Client: My starting design is a 71-residue minibinder against the flagellum biosynthesis protein FlbT from a Rhodospirillales bacterium.

Target sequence: MVPTWRKGTFMALLIHLKKGRKIIINGAVLENASGRTASFLMCNEAELLRGEDVLPPDDALTPAGRVYYALQCLYLFPDRRPVYAAAFDALIEAFGCAAPSTAPLVARIRAAVAEGRYYDALKTTRQLIQHEAWMASALAAQASCANGVPGHEHLAEAEAFD

Starting binder: QLKYPVSEIIYLARLLAFMKNAPIRITFSGNTIRIELEWRDENGDIIIMIIEIRLGDTPRLRIRTYRRRAQ

Computed backbone of the complex, before any changes:
Amino acid sequence: MVPTWRKGTFMALLIHLKKGRKIIINGAVLENASGRTASFLMCNEAELLRGEDVLPPDDALTPAGRVYYALQCLYLFPDRRPVYAAAFDALIEAFGCAAPSTAPLVARIRAAVAEGRYYDALKTTRQLIQHEAWMASALAAQASCANGVPGHEHLAEAEAFD
Amino acid sequence: QLKYPVSEIIYLARLLAFMKNAPIRITFSGNTIRIELEWRDENGDIIIMIIEIRLGDTPRLRIRTYRRRAQ
Repeated sequence: MVPTWRKGTFMALLIHLKKGRKIIINGAVLENASGRTASFLMCNEAELLRGEDVLPPDDALTPAGRVYYALQCLYLFPDRRPVYAAAFDALIEAFGCAAPSTAPLVARIRAAVAEGRYYDALKTTRQLIQHEAWMASALAAQASCANGVPGHEHLAEAEAFD
Repeated sequence: QLKYPVSEIIYLARLLAFMKNAPIRITFSGNTIRIELEWRDENGDIIIMIIEIRLGDTPRLRIRTYRRRAQ
């Protein structure tokens, strides 16, 4: 009798899930409802995303957030991958056109998706979200340097972004 | 001298308006693009930001900010 615990050609993945935390496996959401850390051994391939890496739809409202959400769905739902791939392609093309300064990150995301490295693509897209927030904050910081007084006075003028 | 393309500055202004839940107005006159944003800060004061981009061989960016105290 051959043991079935060694099915598949991949290393088994040990998963530690702290109390109250969630994990998504093949689109199914599991939550640790116990009062302690649960451990699982994943013995074959599955599409896995930890709850902290999931972007809920209500939080996917920026252009980079929308790219992440489409990619998240493309990763988690392989049976609907062509639909989500089309959405991802449209969104990342629009993003790259709107924010040419992000071209290196956009290129890395596209390359990872083309090679089927969807988790790596998600990780890089998280960097894109962070960079988007930083660029918006940098614009706001220019306004802080130019702080106005009430009324129509001109206290300071800024050159282009640094 | 602009660090970013003009289109990216407009995109960032729209993103900032979205993040602040703020009205935004973009107008074009001559060689100038004028972007106006208005939002409330954490103290309830109204912040008005005016971004002007003057086009040409060497595009220039000017940002002006006004604060009005909350009533």

How does it sit?

Consultant: All structures and outcomes here are computed, and none is measured. The binder's first helix lies across a largely nonpolar surface. Its Glu8 hydrogen-bonds to target Ser101 and its Tyr11 to target Glu132, while its Leu12, Leu15, Leu16 and Met19 meet the target helix running through Met135 and Ala136. Binder strands add contacts around target Leu139 and Ala143.

Client: What happens with Ala13 to Phe and Ile63 to Val in the binder?

Consultant: This variant is predicted to bind worse, so the starting design remains the current lead. Binder Ala13 only grazes target Leu139, and binder Ile63 rests against target Gln142. The variant has no reliable pose. A ring at 13 may crowd the helix, but the edits cannot be separated.

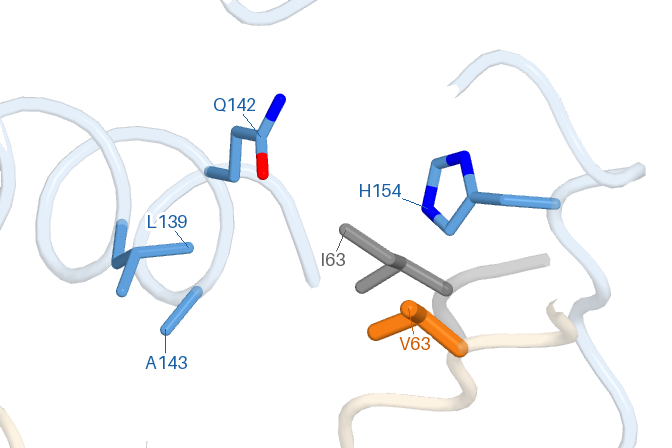
Binder Ile63 to Val near target Leu139, Gln142 and Ala143, with the old side chain gray, the new one orange and target residues blue. Each close-up shows one of several predicted models, with close polar atoms joined by dashes; the text goes by what most predictions agree on, which may be fewer bonds.

Client: And Thr65 to Leu?

Consultant: That edit is predicted to be helpful and gives us a new current lead. Both side chains touch target Ala143, but leucine has no hydroxyl to bury and probably suits that methyl group better. The pose also shifts: binder Leu16 trades target Leu139 and Ala140 for Ala136, while binder Met19 reaches target Ala133 and binder Met49 reaches target Ala140.

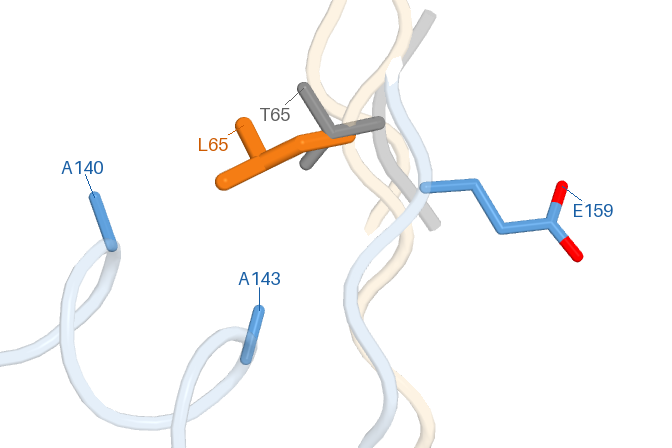
Binder Thr65 to Leu near target Ala140 and Ala143, with the old binder laid onto the new pose.

Client: What about Ala13 to Tyr with Arg64 to Phe?

Consultant: Predicted binding is far worse. In the current lead, binder Ala13 and Arg64 merely brush target Leu139 and Glu157, respectively, and the variant cannot be placed with confidence. A ring at 13 is again a suspect, though so is losing a positive charge near the glutamate.

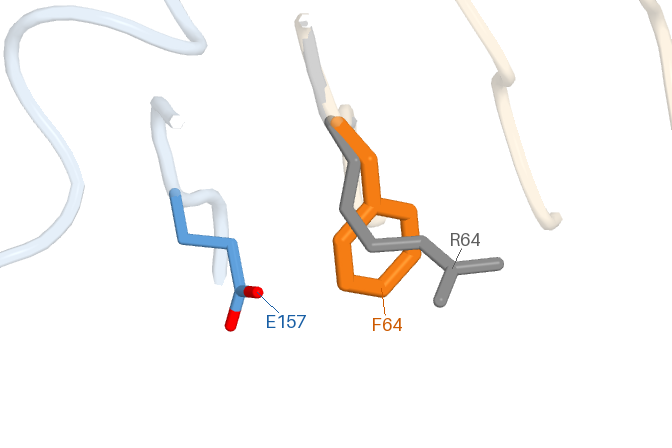
Binder Arg64 to Phe beside target Glu157, with the variant laid onto the earlier pose.

Client: Ser7 to Ala and Leu15 to Gly?

Consultant: Together they are predicted to be very harmful, leaving no dependable pose. Binder Ser7 has no steady contact, but Leu15 fits against target Thr62, Glu132 and Ala136. Glycine removes that side chain and tends to loosen helices, making it the likelier cause.

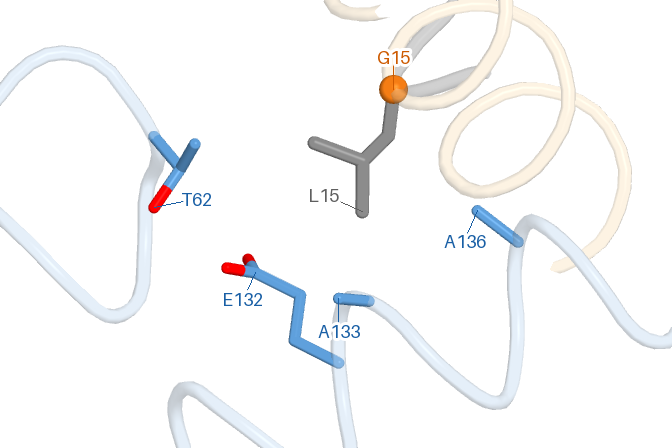
Binder Leu15 to Gly near target Thr62, Glu132 and Ala136, with the variant laid onto the earlier pose.

Client: How about Leu12 to Gln with Ile51 to Val?

Consultant: The variant is predicted to bind much worse. Binder Leu12 lies against target Met135, and binder Ile51 against target Leu139. Making one polar and shortening the other plausibly weakens this hydrophobic patch, although the new pose is too uncertain to show it.

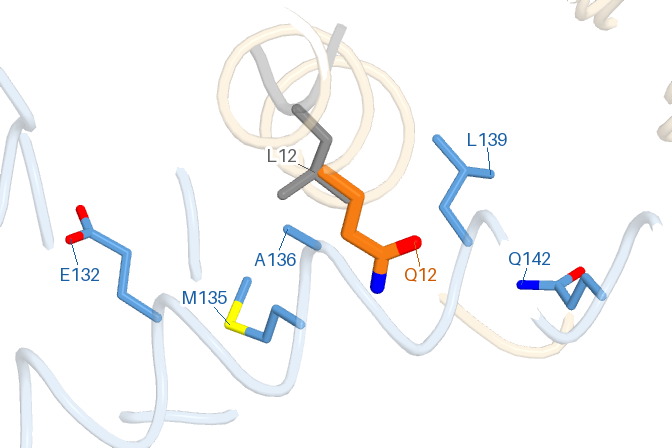
Binder Leu12 to Gln near target Met135, Ala136 and Leu139.

Client: Glu8 to Tyr and Arg69 to His?

Consultant: That pair is predicted to be strongly harmful, and no trustworthy arrangement emerges. Binder Arg69 has no regular partner. Binder Glu8, however, sits against target Ala99 and Pro100 and hydrogen-bonds to both the backbone and side chain of target Ser101. Tyrosine probably cannot reproduce that carboxylate geometry.

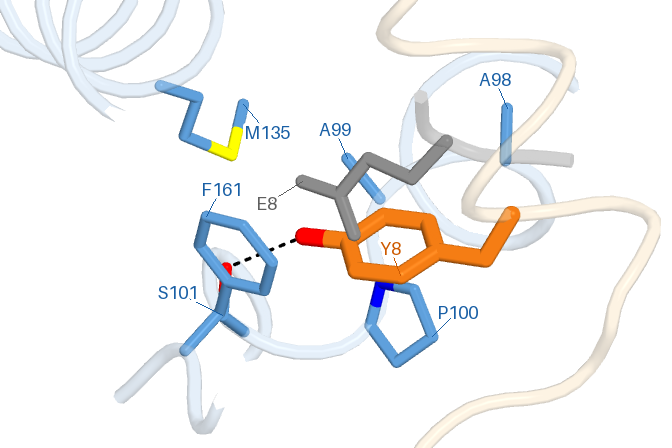
Binder Glu8 to Tyr near target Ala99, Pro100 and Ser101.

Client: What do Lys3 to Arg and Pro5 to Phe do?

Consultant: They are predicted to make binding far worse. In the current lead, binder Lys3 has no steady contact and Pro5 just skims target Pro100. Proline may help shape the loop before the helix, but with the variant's pose unresolved, the contacts offer little explanation.

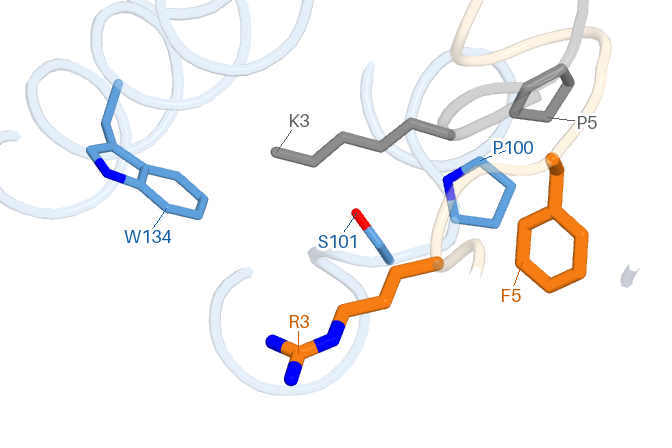
Binder Pro5 to Phe and Lys3 to Arg near target Pro100, Ser101 and Trp134.

Client: Gln1 to Glu with Tyr11 to Leu?

Consultant: Much worse binding is predicted, with no clear placement. Binder Gln1 makes no lasting contact. Binder Tyr11 nestles against target Pro63, Ala98 and Ala99 and hydrogen-bonds to target Glu132. Leucine is shorter and may fill that space poorly, though either edit could be responsible.

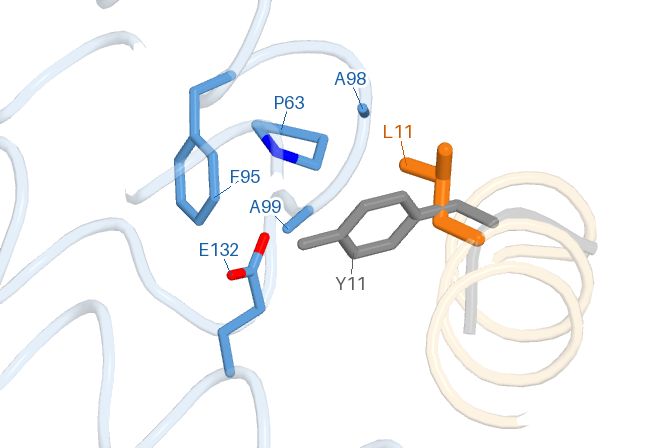
Binder Tyr11 to Leu near target Pro63, Ala98 and Glu132, with the variant laid onto the earlier pose.

Client: And Tyr11 to Lys with Leu65 to Arg?

Consultant: These edits are predicted to be very harmful. They put charges where binder Tyr11 meets target Pro63, Ala98 and Ala99, and where binder Leu65 meets target Ala143. Burying charge on such nonpolar surfaces is probably costly, but there is no credible pose to inspect.

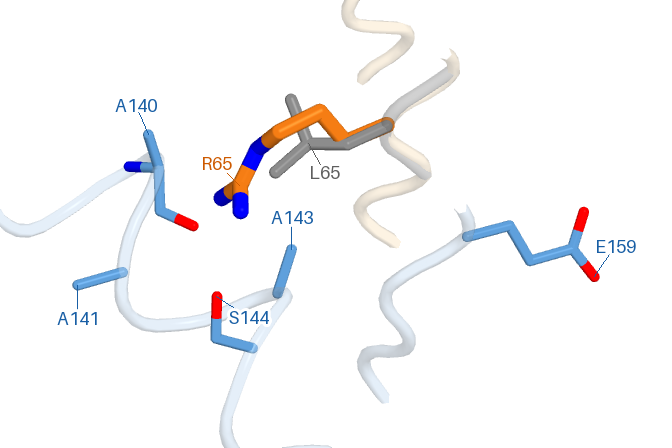
Binder Leu65 to Arg near target Ala143 and Ser144, with the variant laid onto the earlier pose.

Client: What about Gln1 to Asn?

Consultant: It is predicted to bind far worse, losing any well-defined pose. Binder Gln1 has no steady target contact, so the contacts do not explain this. Such sensitivity also cautions against blaming Tyr11 to Leu for the earlier variant that changed position 1.

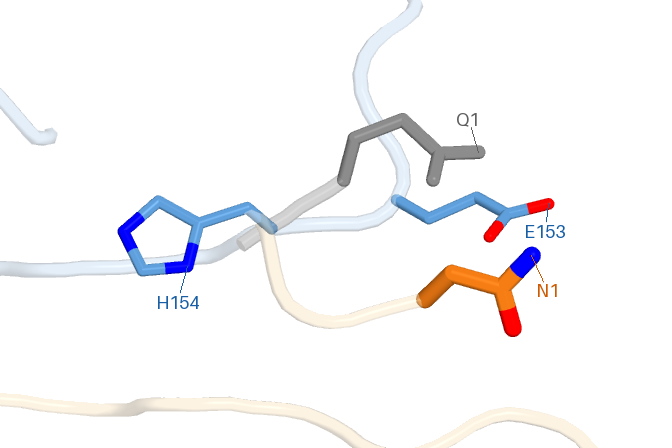
Binder Gln1 to Asn with target Glu153 and His154, with the variant laid onto the earlier pose.

Client: Tyr4 to Leu and Leu15 to Val?

Consultant: This variant is predicted to bind better and becomes the current lead. At binder position 4, leucine keeps target Met135, gives up target Ser101 and adds a backbone hydrogen bond with target Phe161. Binder Val15 keeps target Glu132 and Ala136 but leaves Thr62. The pose shifts, bringing binder Leu2 to target Gln142 and binder Tyr11 to target Phe95. Smaller nonpolar side chains may allow closer seating, though neither edit can be credited alone.

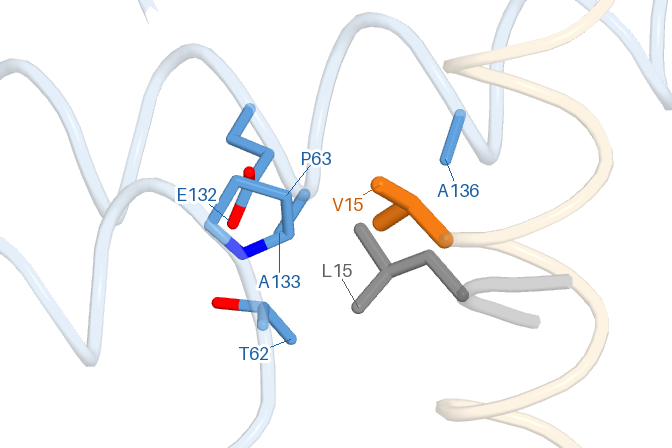
Binder Leu15 to Val near target Thr62, Glu132 and Ala136.

Client: How do Ile47 to Trp and Ile63 to Val fare?

Consultant: The pair is predicted to be helpful, and both edits join the current lead. Binder position 47 has no steady contact before or after. Binder Val63 retains target Gln142 and Ala143 but loses target Leu139 and a backbone hydrogen bond with target Ala156. Binder Met49 also leaves target Leu139. These losses do not explain the gain. Since valine can be accommodated at 63, suspicion in the first variant falls more on Ala13 to Phe, though the background differs.

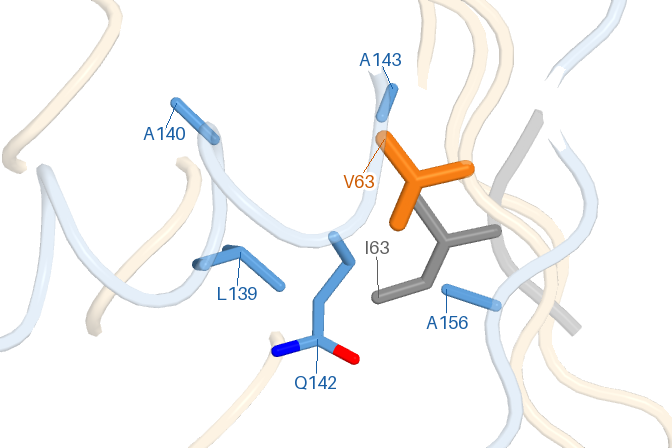
Binder Ile63 to Val near target Leu139, Gln142, Ala143 and Ala156.

Client: Leu12 to Ser with Leu65 to Phe?

Consultant: The prediction is for much worse binding, without a convincing pose. Binder Leu12 now covers target Met135 and Ala136, while Leu65 only lightly touches target Ala143 and Ser144. This is another polar replacement at 12, suggesting that the site needs hydrophobic bulk, although phenylalanine could also be too large at 65.

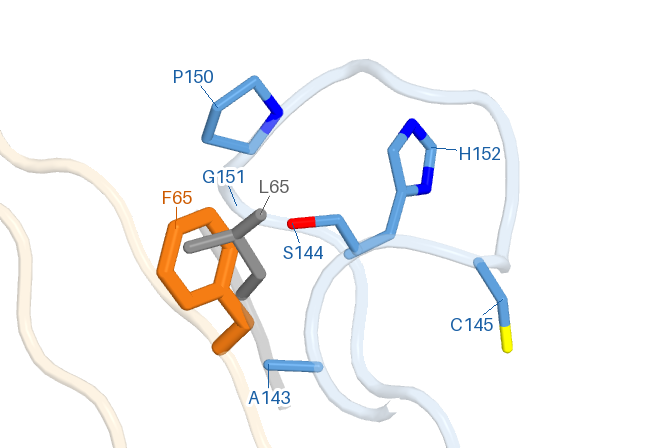
Binder Leu65 to Phe near target Ala143, Ser144 and Cys145.

Client: Phe18 to Ile and Thr32 to Ile?

Consultant: Better binding is predicted, so this becomes the current lead. Binder Ile18 meets target Leu61 and Thr62 just as phenylalanine does, so that contact needs no aromatic ring. Binder position 32 stays out of steady contact, and binder Leu12 loses target Ala136. Isoleucine suits strands and might stabilize the fold at 32, but the contacts leave the improvement unexplained.

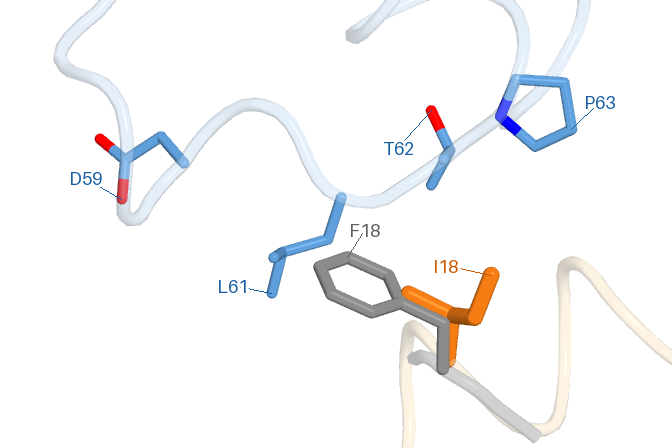
Binder Phe18 to Ile beside target Leu61 and Thr62.

Client: What about Ser7 to Val with Tyr11 to Met?

Consultant: They are predicted to be harmless but no real help, so the current lead stays. Binder Met11 keeps target Pro63, Ala98 and Ala99 while losing target Phe95 and the hydrogen bond to target Glu132. Binder position 7 makes only glancing contact around target Ala98 either way. Binder Pro5 gains target Pro100 and binder Leu12 regains target Ala136, which may compensate.

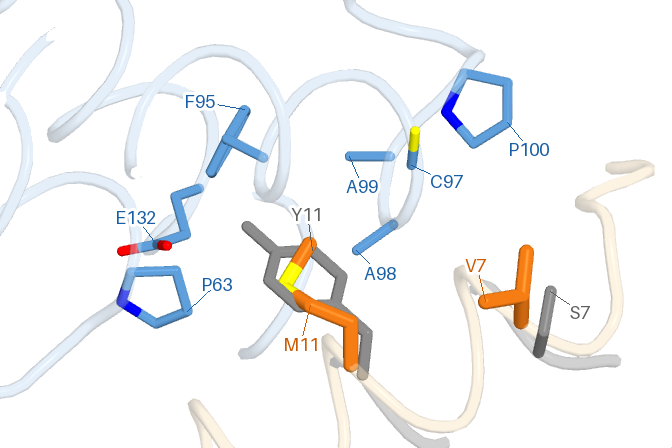
Binder Tyr11 to Met and Ser7 to Val near target Pro63, Phe95, Ala98 and Glu132.

Client: And Tyr11 to Met with Met19 to Arg?

Consultant: Predicted binding is about the same, and neither edit is kept. Binder Met11 again lacks the hydrogen bond but holds target Pro63, Phe95, Ala98 and Ala99. Binder Arg19 only grazes target Ala133, where methionine sits snugly. The pose shifts, and binder Ser7 hydrogen-bonds to the backbone of target Ala98. Filling the nonpolar space at 11 seems to matter more than bonding to target Glu132.

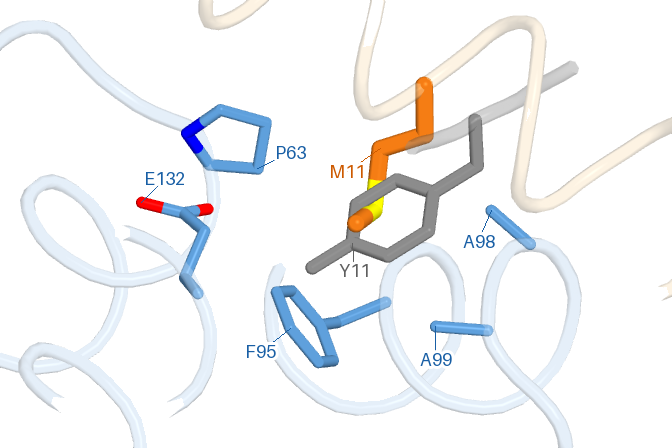
Binder Tyr11 to Met near target Pro63, Phe95, Ala98 and Glu132.

Client: Which design is best overall?

Consultant: The current lead, which is predicted to bind far better than the start, with a confidently modelled interface. It carries Tyr4 to Leu, Leu15 to Val, Phe18 to Ile, Thr32 to Ile, Ile47 to Trp, Ile63 to Val and Thr65 to Leu.

Final binder: QLKLPVSEIIYLARVLAIMKNAPIRITFSGNIIRIELEWRDENGDIWIMIIEIRLGDTPRLRVRLYRRRAQ

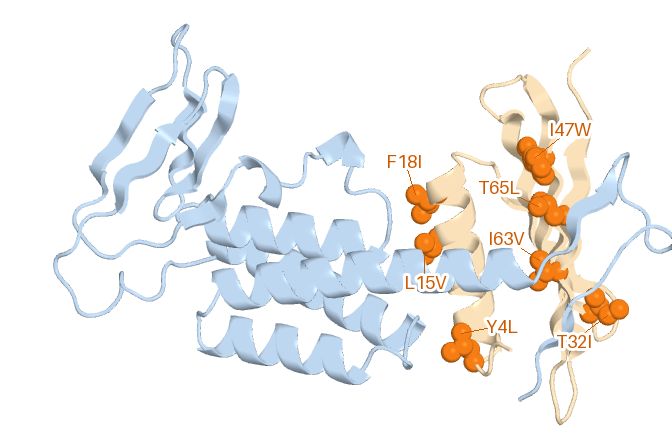
The whole final complex, with the target pale blue, the binder pale orange and side chains that differ from the start as orange spheres.

Client: So what does this target want from a binder?

Consultant: The predictions favor a mostly nonpolar helix face anchored by binder Glu8, which hydrogen-bonds to target Ser101. Binder position 11 suits tyrosine or methionine against target Pro63, Phe95, Ala98 and Ala99. Position 12 suits leucine against target Met135, position 15 valine against target Ala136, and position 18 isoleucine against target Leu61 and Thr62.

On the strands, they favor aliphatic side chains: binder Ile51 against target Leu139, binder Val63 against target Gln142 and Ala143, and binder Leu65, whose backbone hydrogen-bonds to target Ser144 and Ala146 in the final model.

They disfavor tyrosine at binder position 8, lysine or leucine at 11, polar residues at 12, rings at 13, glycine at 15, and arginine or phenylalanine at 65, though all those warnings come from paired edits. Changes at position 1 and to Pro5 also deserve caution, despite how little those residues touch the target.